A binder for this site on a bacterial PilZ domain-containing protein faced a problem of mixed chemistry. The target's strands and loops placed hydrophobic side chains beside charged and polar ones, so a partner had to cover the greasy patches without burying polar groups that had nothing to pair with. The starting design was a 65-residue minibinder with two helices.

Target sequence: MPLTINKTIRPNAIWQEMYLRVREGQRLVMSAEGIWSPEMRPATITWCGANGIEGLLAGDDYLLPGANVGALICRVGSENPPMAAGVYFDLFSPYEGPLFMAMNENPDYQNQAGSIQAQIILFER

Starting binder sequence: MSEEAKSLKKQIKEVLKELAKLYAEAGKIMSSKKSTGADIAEILRQIGAAVKRLRQLALQLLEAD

Structure prediction before any mutation:
């Protein structure tokens, strides 16, 4: 029987724990709704969904370099690399540990807006 | 993979393409000086409807898979 949780994800670079422990090989299905805005420099308001700003690739000072700025990202276990989650995510987890989510953002930035509502389904098998 | 699961994955892919277009349009509408509150409300309504369809398809896929 799968576990389903719904969480509102803040638009910042602080890893938010989902209070869901994932085992290696467990199927994890996630969908996200809503809009948020990462901090832009020069300052401007750029709204995006959980896929982030398409084609605006994050530099090394972001939580997940090479992914879209503003993308919804996740991490299974604090020692493991983040992955892009986006609007829809369906995979068998390559890691074990607690699930975290965040915005792909620069940790030094503070001028974000909005939020993303994520629905997460974790399968026992 | 069952034939139902393959069809559902295809439908999910199409909804994801639609969502990408809707979010791009939302960005344009929200940055445009000429856009109205009605324009913003309509694009957000379309995004919400597509997400509901996506979630319905994902649940159907989980049952088929």
């Amino acid at each position: 029987m799968p576990l389903t949780i719904n969480k509102t994800i803040r638009p910042n670079a602080i890893w938010q724990e989902m209070y869901l422990r994932v085992r290696e090989g467990q199927r994890l299905v996630m969908s996200a709704e809503g809009i948020w805005s990462p901090e832009m420099r020069p300052a401007t308001i750029t709204w995006c969904g959980a896929n982030g700003i398409e084609g605006l690739l994050a530099g090394d000072d972001y939580l997940l370099p090479g992914a879209n700025v503003g993308a919804l990202i996740c991490r299974v276990g604090s020692e493991n690399p983040p992955m892009a989650a986006g609007v829809y995510f369906d995979l068998f987890s390559p890691y074990e540990g607690p699930l975290f989510m965040a915005m792909n953002e620069n940790p030094d930035y503070q001028n974000q807006a909005g939020s993303i509502q994520a629905q997460i389904i974790l399968f026992e098998r | 993979m069952s034939e139902e699961a393959k069809s559902l994955k295809k439908q999910i892919k199409e909804v994801l393409k639609e969502l990408a277009k809707l979010y791009a349009e939302a960005g344009k509408i929200m940055s445009s000086k000429k856009s109205t509150g009605a324009d913003i409300a309509e694009i957000l309504r379309q995004i919400g409807a597509a997400v509901k369809r996506l979630r319905q398809l994902a649940l159907q896929l989980l049952e088929a898979d």

On the binder's first helix, I12 and L16 lay against target Y88, and M30 against target I35 and W47, while Y23 hydrogen-bonded to a target loop. On the second helix, L44, V51 and L54 met target I35, E33 and Y88, respectively, R55 paired with target E33, and L62 covered target R27 and F123. The binder's terminal D65 formed a salt bridge with target R27.

All structures and shifts in binding came from computation, not experiment. Every swap was made in the binder, on the running best, which was initially the starting design.

The first mutant, R to Y at position 55, underperformed badly in silico. Arginine had given the second helix a hydrogen bond to target S31 and a salt bridge to target E33. Tyrosine had no charge to offer that glutamate, which probably contributed to the lack of a reliable docking arrangement.

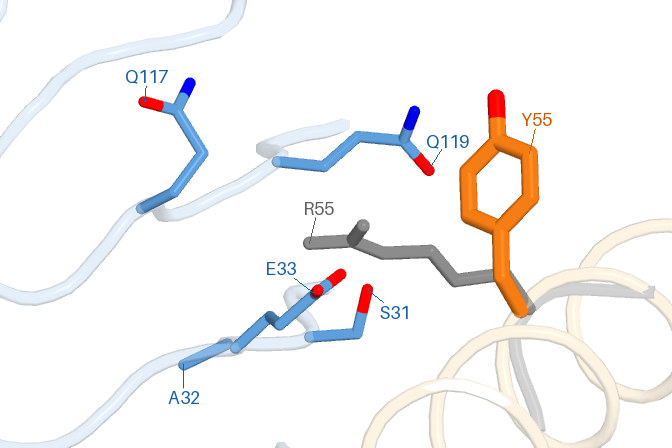
R to Y at position 55, overlaid on the earlier design's pose, with the old side chain gray, the new one orange and target residues, including S31 and E33, blue. These views use one predicted model apiece and draw its polar contacts as dashes; the text follows the consensus of the predictions, so the two can differ.

With S to V at position 31, the modelled interaction got weaker. This first-helix serine of the binder had made no lasting contact with the target, yet the valine mutant could not be placed with confidence. The contacts did not explain why.

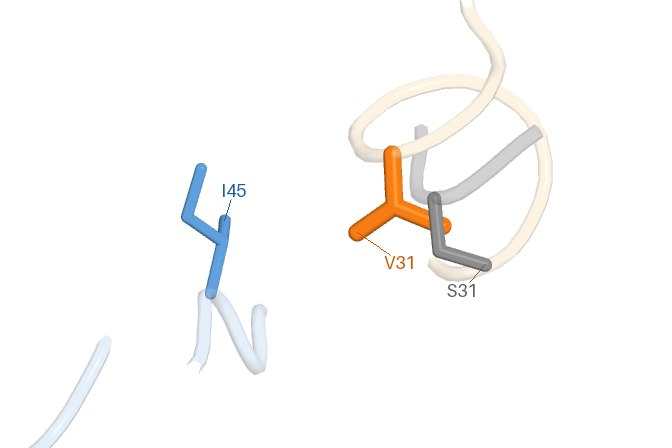
S to V at binder position 31, shown with target I45.

Combining L to I at position 54 with R to K at position 55 was expected to hurt greatly. Binder L54 had rested on target Y88 and binder R55 had engaged target S31 and E33, but the mutant had no dependable fit. Both swaps preserved chemical class, so shape or hydrogen-bond geometry may have mattered, though their effects could not be separated.

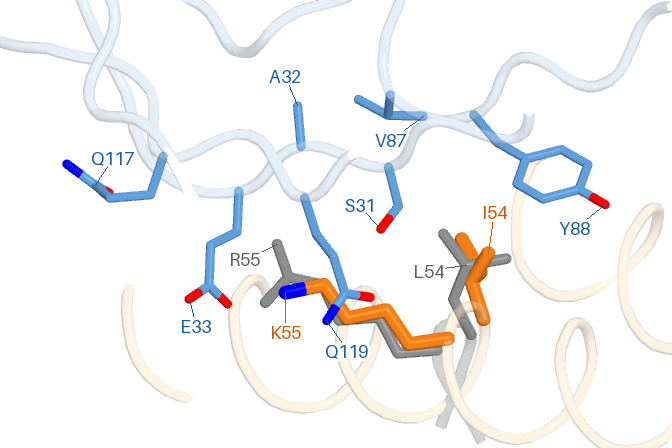
L to I at position 54 and R to K at position 55, with target S31, E33 and Y88.

A swap of G to S at position 48 outperformed the starting design in silico. Glycine, on the second helix, had only grazed target E33, whereas serine formed a hydrogen bond to it. The small hydroxyl plausibly gave the carboxylate another partner without crowding it, and replacing glycine may also have steadied the helix. This mutant became the running best.

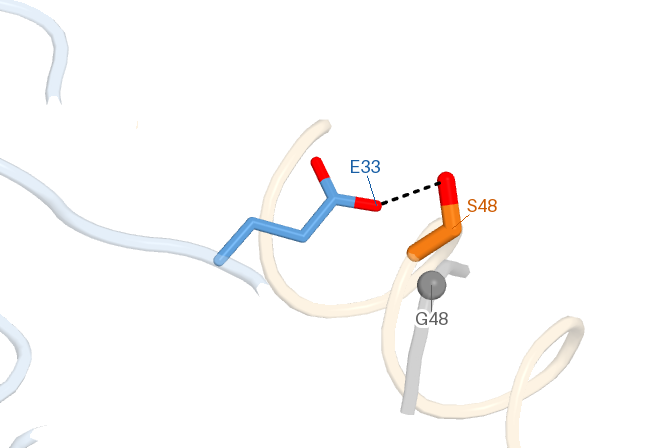
G to S at position 48, shown with target E33.

The modelled interaction got stronger with A to M at position 58. Alanine had reached only target Y88, while methionine lay against target S31 as well. Its long, flexible side chain probably filled space between the second helix and the target's strands. Although binder L62 lost its contact with target R27, the swap was carried forward.

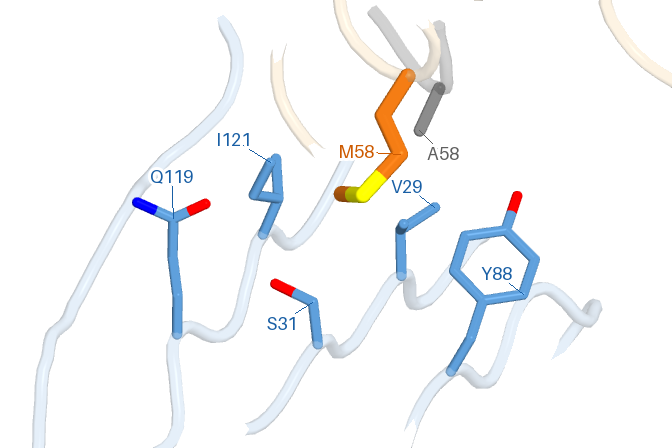
A to M at position 58, with target V29, S31, Y88 and I121.

The mutant with I to V at position 12 underperformed the running best by a wide margin in silico. Both side chains touched target Y88 from the first helix, so the contacts did not account for the loss. One possibility was that valine, a carbon smaller, fitted the ring less snugly.

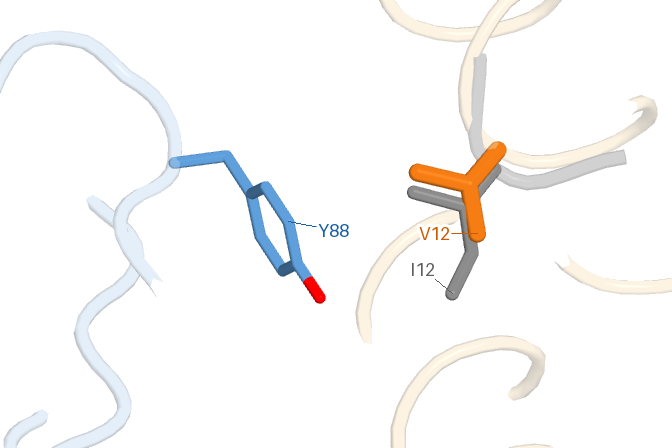
I to V at position 12, shown with target Y88.

Together, Y to F at position 23 and S to D at position 48 made the modelled interaction much weaker. No trustworthy complex emerged. Phenylalanine lacked the hydroxyl with which tyrosine had bonded to the backbone of target G34, and aspartate put a negative charge where serine had bonded to target E33. Either swap, or both, could have been responsible.

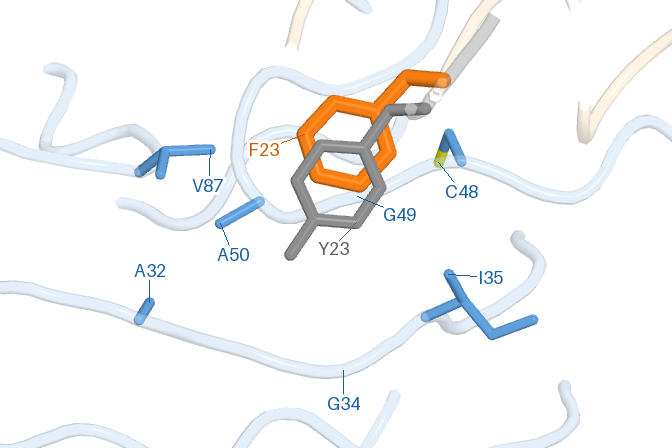
Y to F at position 23, with target G34, I35, G49 and V87.

Swapping L to F at position 54 was expected to hurt severely. Leucine had nestled against target Y88, and with phenylalanine the binder's placement became uncertain. Hydrophobicity alone was apparently insufficient, perhaps because the space could not take a broad, rigid ring.

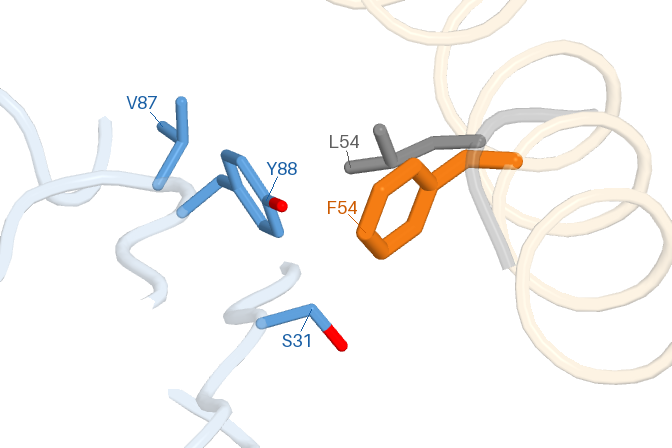
L to F at position 54, with target S31, V87 and Y88.

After Y to Q at position 23, the modelled interaction was far weaker. Tyrosine had combined its bond to the backbone of target G34 with packing against target I35, G49 and V87, and the mutant found no convincing position. Glutamine could still donate hydrogen bonds, but probably lacked the reach and flat surface that suited these loops.

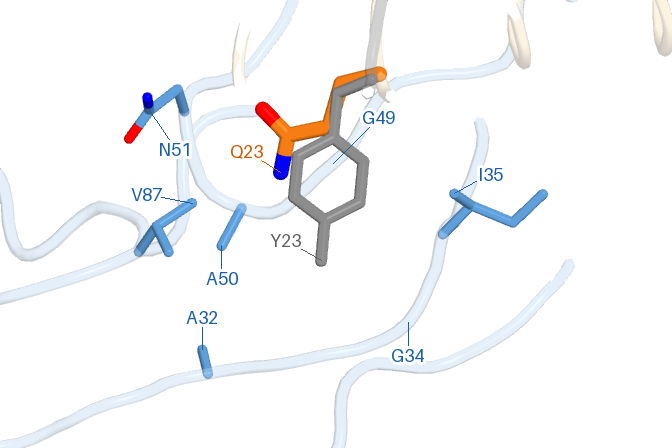
Y to Q at position 23, with target G34, I35, G49 and V87.

The swap L to N at position 16 underperformed heavily in silico. Leucine, on the first helix, had joined binder I12, L54 and M58 around target Y88. Asparagine left the docking unresolved, plausibly because a polar amide was costly to bury in this hydrophobic cluster.

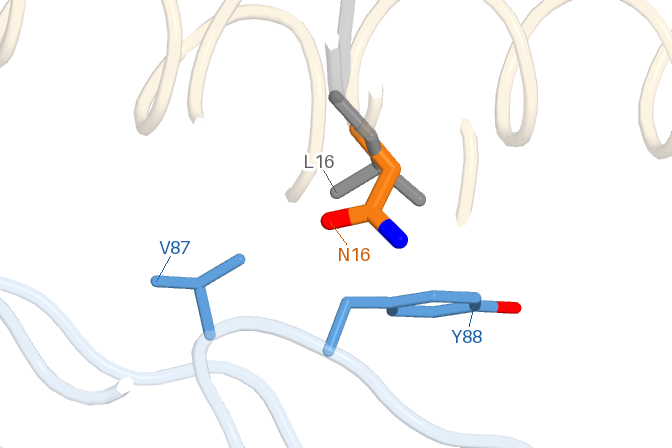
L to N at position 16, with target V87 and Y88.

Changing L to K at position 61 was expected to help. Near the end of the second helix, leucine had only brushed target Y88 and D90. Lysine formed a salt bridge with target D90, which seemed to outweigh its nearness to the positive target R27. Elsewhere, binder R55 gained a bond to the backbone of target S31, binder M58 moved from target S31 to V29, and binder D65 came near the like-charged target D90. The mutant took over as the running best.

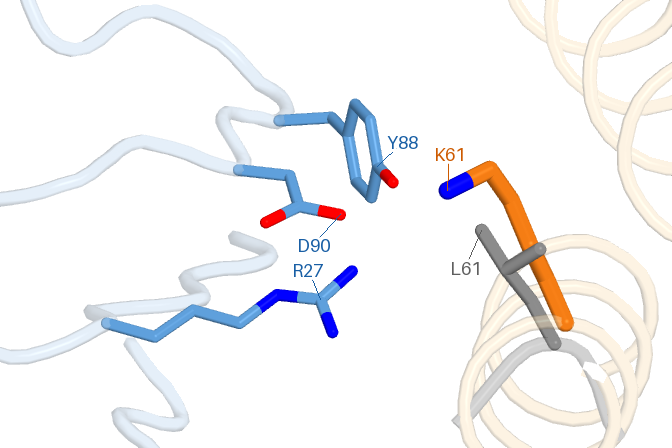
L to K at position 61, with target R27, Y88 and D90.

With S to I at position 48, the binder underperformed in silico. Serine's hydrogen bond to target E33 gave way to a glancing contact. The added hydrocarbon apparently offered a carboxylate little in exchange for the hydroxyl, and serine stayed.

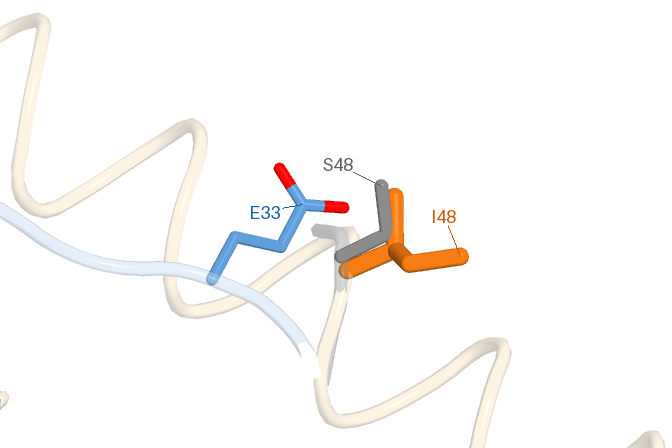
S to I at position 48, shown with target E33.

A mutant pairing Y to Q at position 23 with R to T at position 55 had a far weaker modelled interaction. It gave up both the ring that had lain on the target's loops and the charge that had met target E33, and it could not be docked reliably. The result agreed with earlier swaps at these positions, without revealing each one's share.

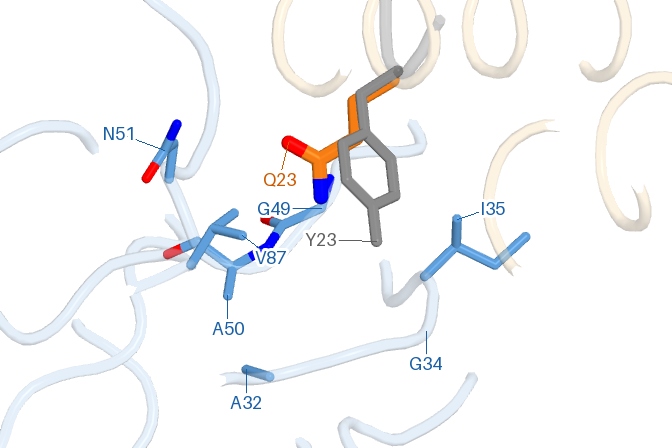
Y to Q at position 23, overlaid on the earlier design's pose, with target G34, I35 and G49.

The combination of L to V at position 54 and L to G at position 62 was expected to hurt substantially. Valine still touched target Y88, but glycine left target F123 and only skimmed target R27. The binder shifted, its I12 leaving target Y88 and its Y23 and R55 losing their bonds to the target backbone. New contacts with target V87, A32 and Q119 evidently did not compensate, and neither swap could be singled out.

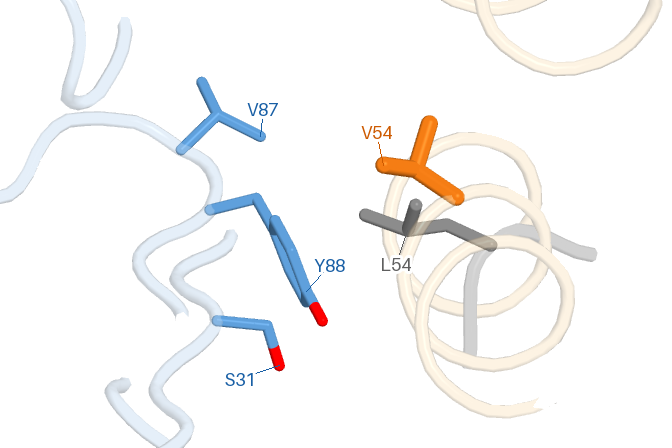
L to V at position 54, with target S31, V87 and Y88.

The modelled interaction weakened sharply with R to S at position 55. Serine scarcely reached target S31, where arginine had formed hydrogen bonds, and the salt bridge to target E33 vanished. Binder S48 also lost its bond to that glutamate, suggesting that arginine had helped to organize a small polar network.

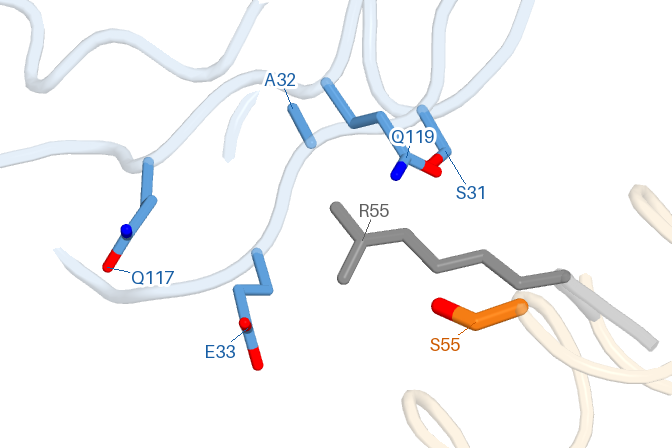
R to S at position 55, with target S31, E33 and Q119.

In silico, L to E at position 62 greatly underperformed the running best. Glutamate still lay against target F123, but the salt bridges from binder K61 to target D90 and from binder D65 to target R27 disappeared. The new negative charge may have disturbed these neighbouring pairs. Added contacts from binder Y23 to target V87 and binder R55 to target Q119 did not make up the difference.

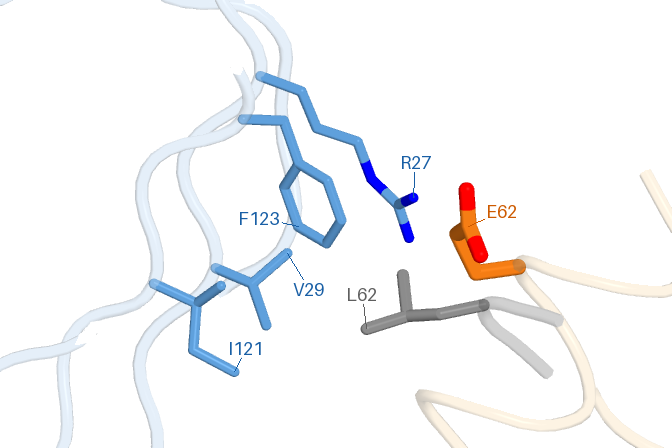
L to E at position 62, with target R27, V29, I121 and F123.

Making S to V at position 31 alongside L to V at position 62 strengthened the modelled interaction. Binder V31 settled against target I45, which serine had hardly reached, and binder V62 kept the contact with target F123. Binder M58 gained packing on target I121, and binder R55 on target Q119. This broader packing may have offset the loss of the bond from binder R55 to the target S31 backbone and the salt bridge from binder K61 to target D90. Both swaps were kept, but neither could be credited alone, particularly as the position 31 swap had underperformed by itself in the starting design.

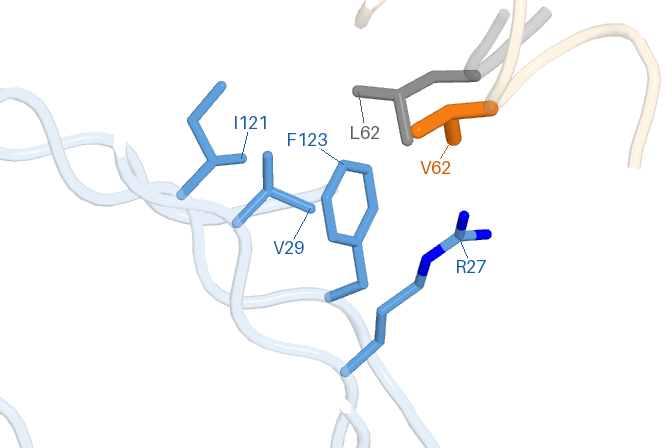
L to V at position 62, with target R27, V29, I121 and F123.

A swap of V to Y at position 62 was expected to hurt markedly. Tyrosine touched target F123 as valine had, but binder M58 traded target I121 for target S31. The larger ring may have disrupted the nearby fit, although these modest contact changes did not fully explain so large a loss.

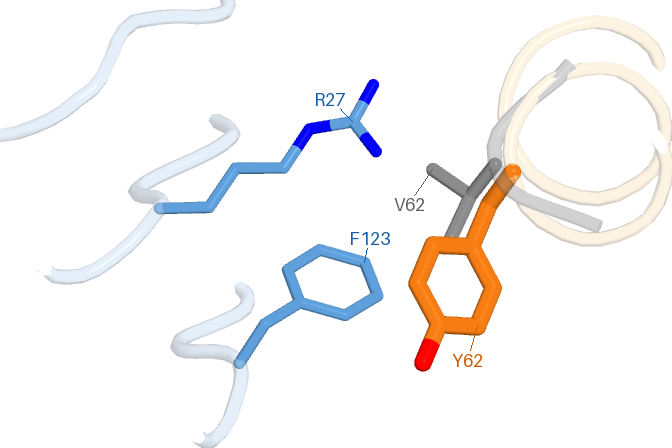
V to Y at position 62, with target R27 and F123.

The best design overall therefore carried S to V at position 31, G to S at position 48, A to M at position 58, L to K at position 61 and L to V at position 62. It far outperformed the starting design in silico, and its interface was predicted with confidence.

Final binder sequence: MSEEAKSLKKQIKEVLKELAKLYAEAGKIMVSKKSTGADIAEILRQISAAVKRLRQLMLQKVEAD

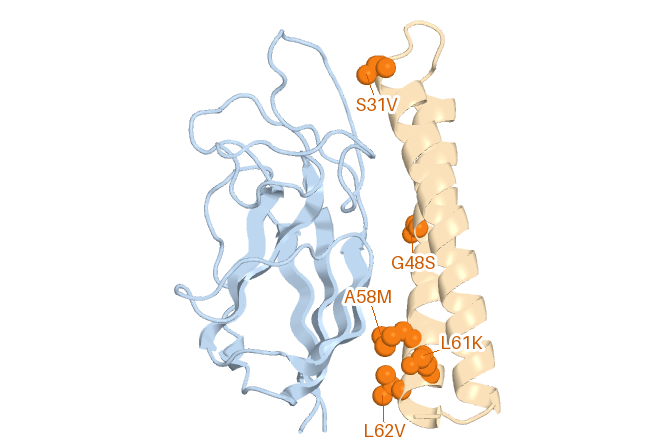
The whole final complex, with the target pale blue, the binder pale orange and the side chains that differ from the start as orange spheres.

For this target, the predictions favored a binder that surrounded target Y88 with nonpolar, nonaromatic side chains: isoleucine at position 12, leucine at 16 and 54, and a methionine at 58 long enough to reach target V29 and I121. At the target's loops they favored tyrosine at binder position 23, offering both a ring and a hydroxyl, with binder M30, V31 and L44 covering hydrophobic surface nearby. Target E33 was best served by arginine at binder position 55 and a small hydrogen-bond donor, serine, at 48. Near the binder's end, lysine was preferred to leucine at 61, although its salt bridge did not persist, and leucine or valine at 62 suited target F123.

The predictions disfavored replacing binder Y23 or R55, shortening the side chain at 12, putting a polar amide at 16 or a bulky hydrophobe at 48, placing an aromatic ring at 54 or 62, and adding negative charge at 62.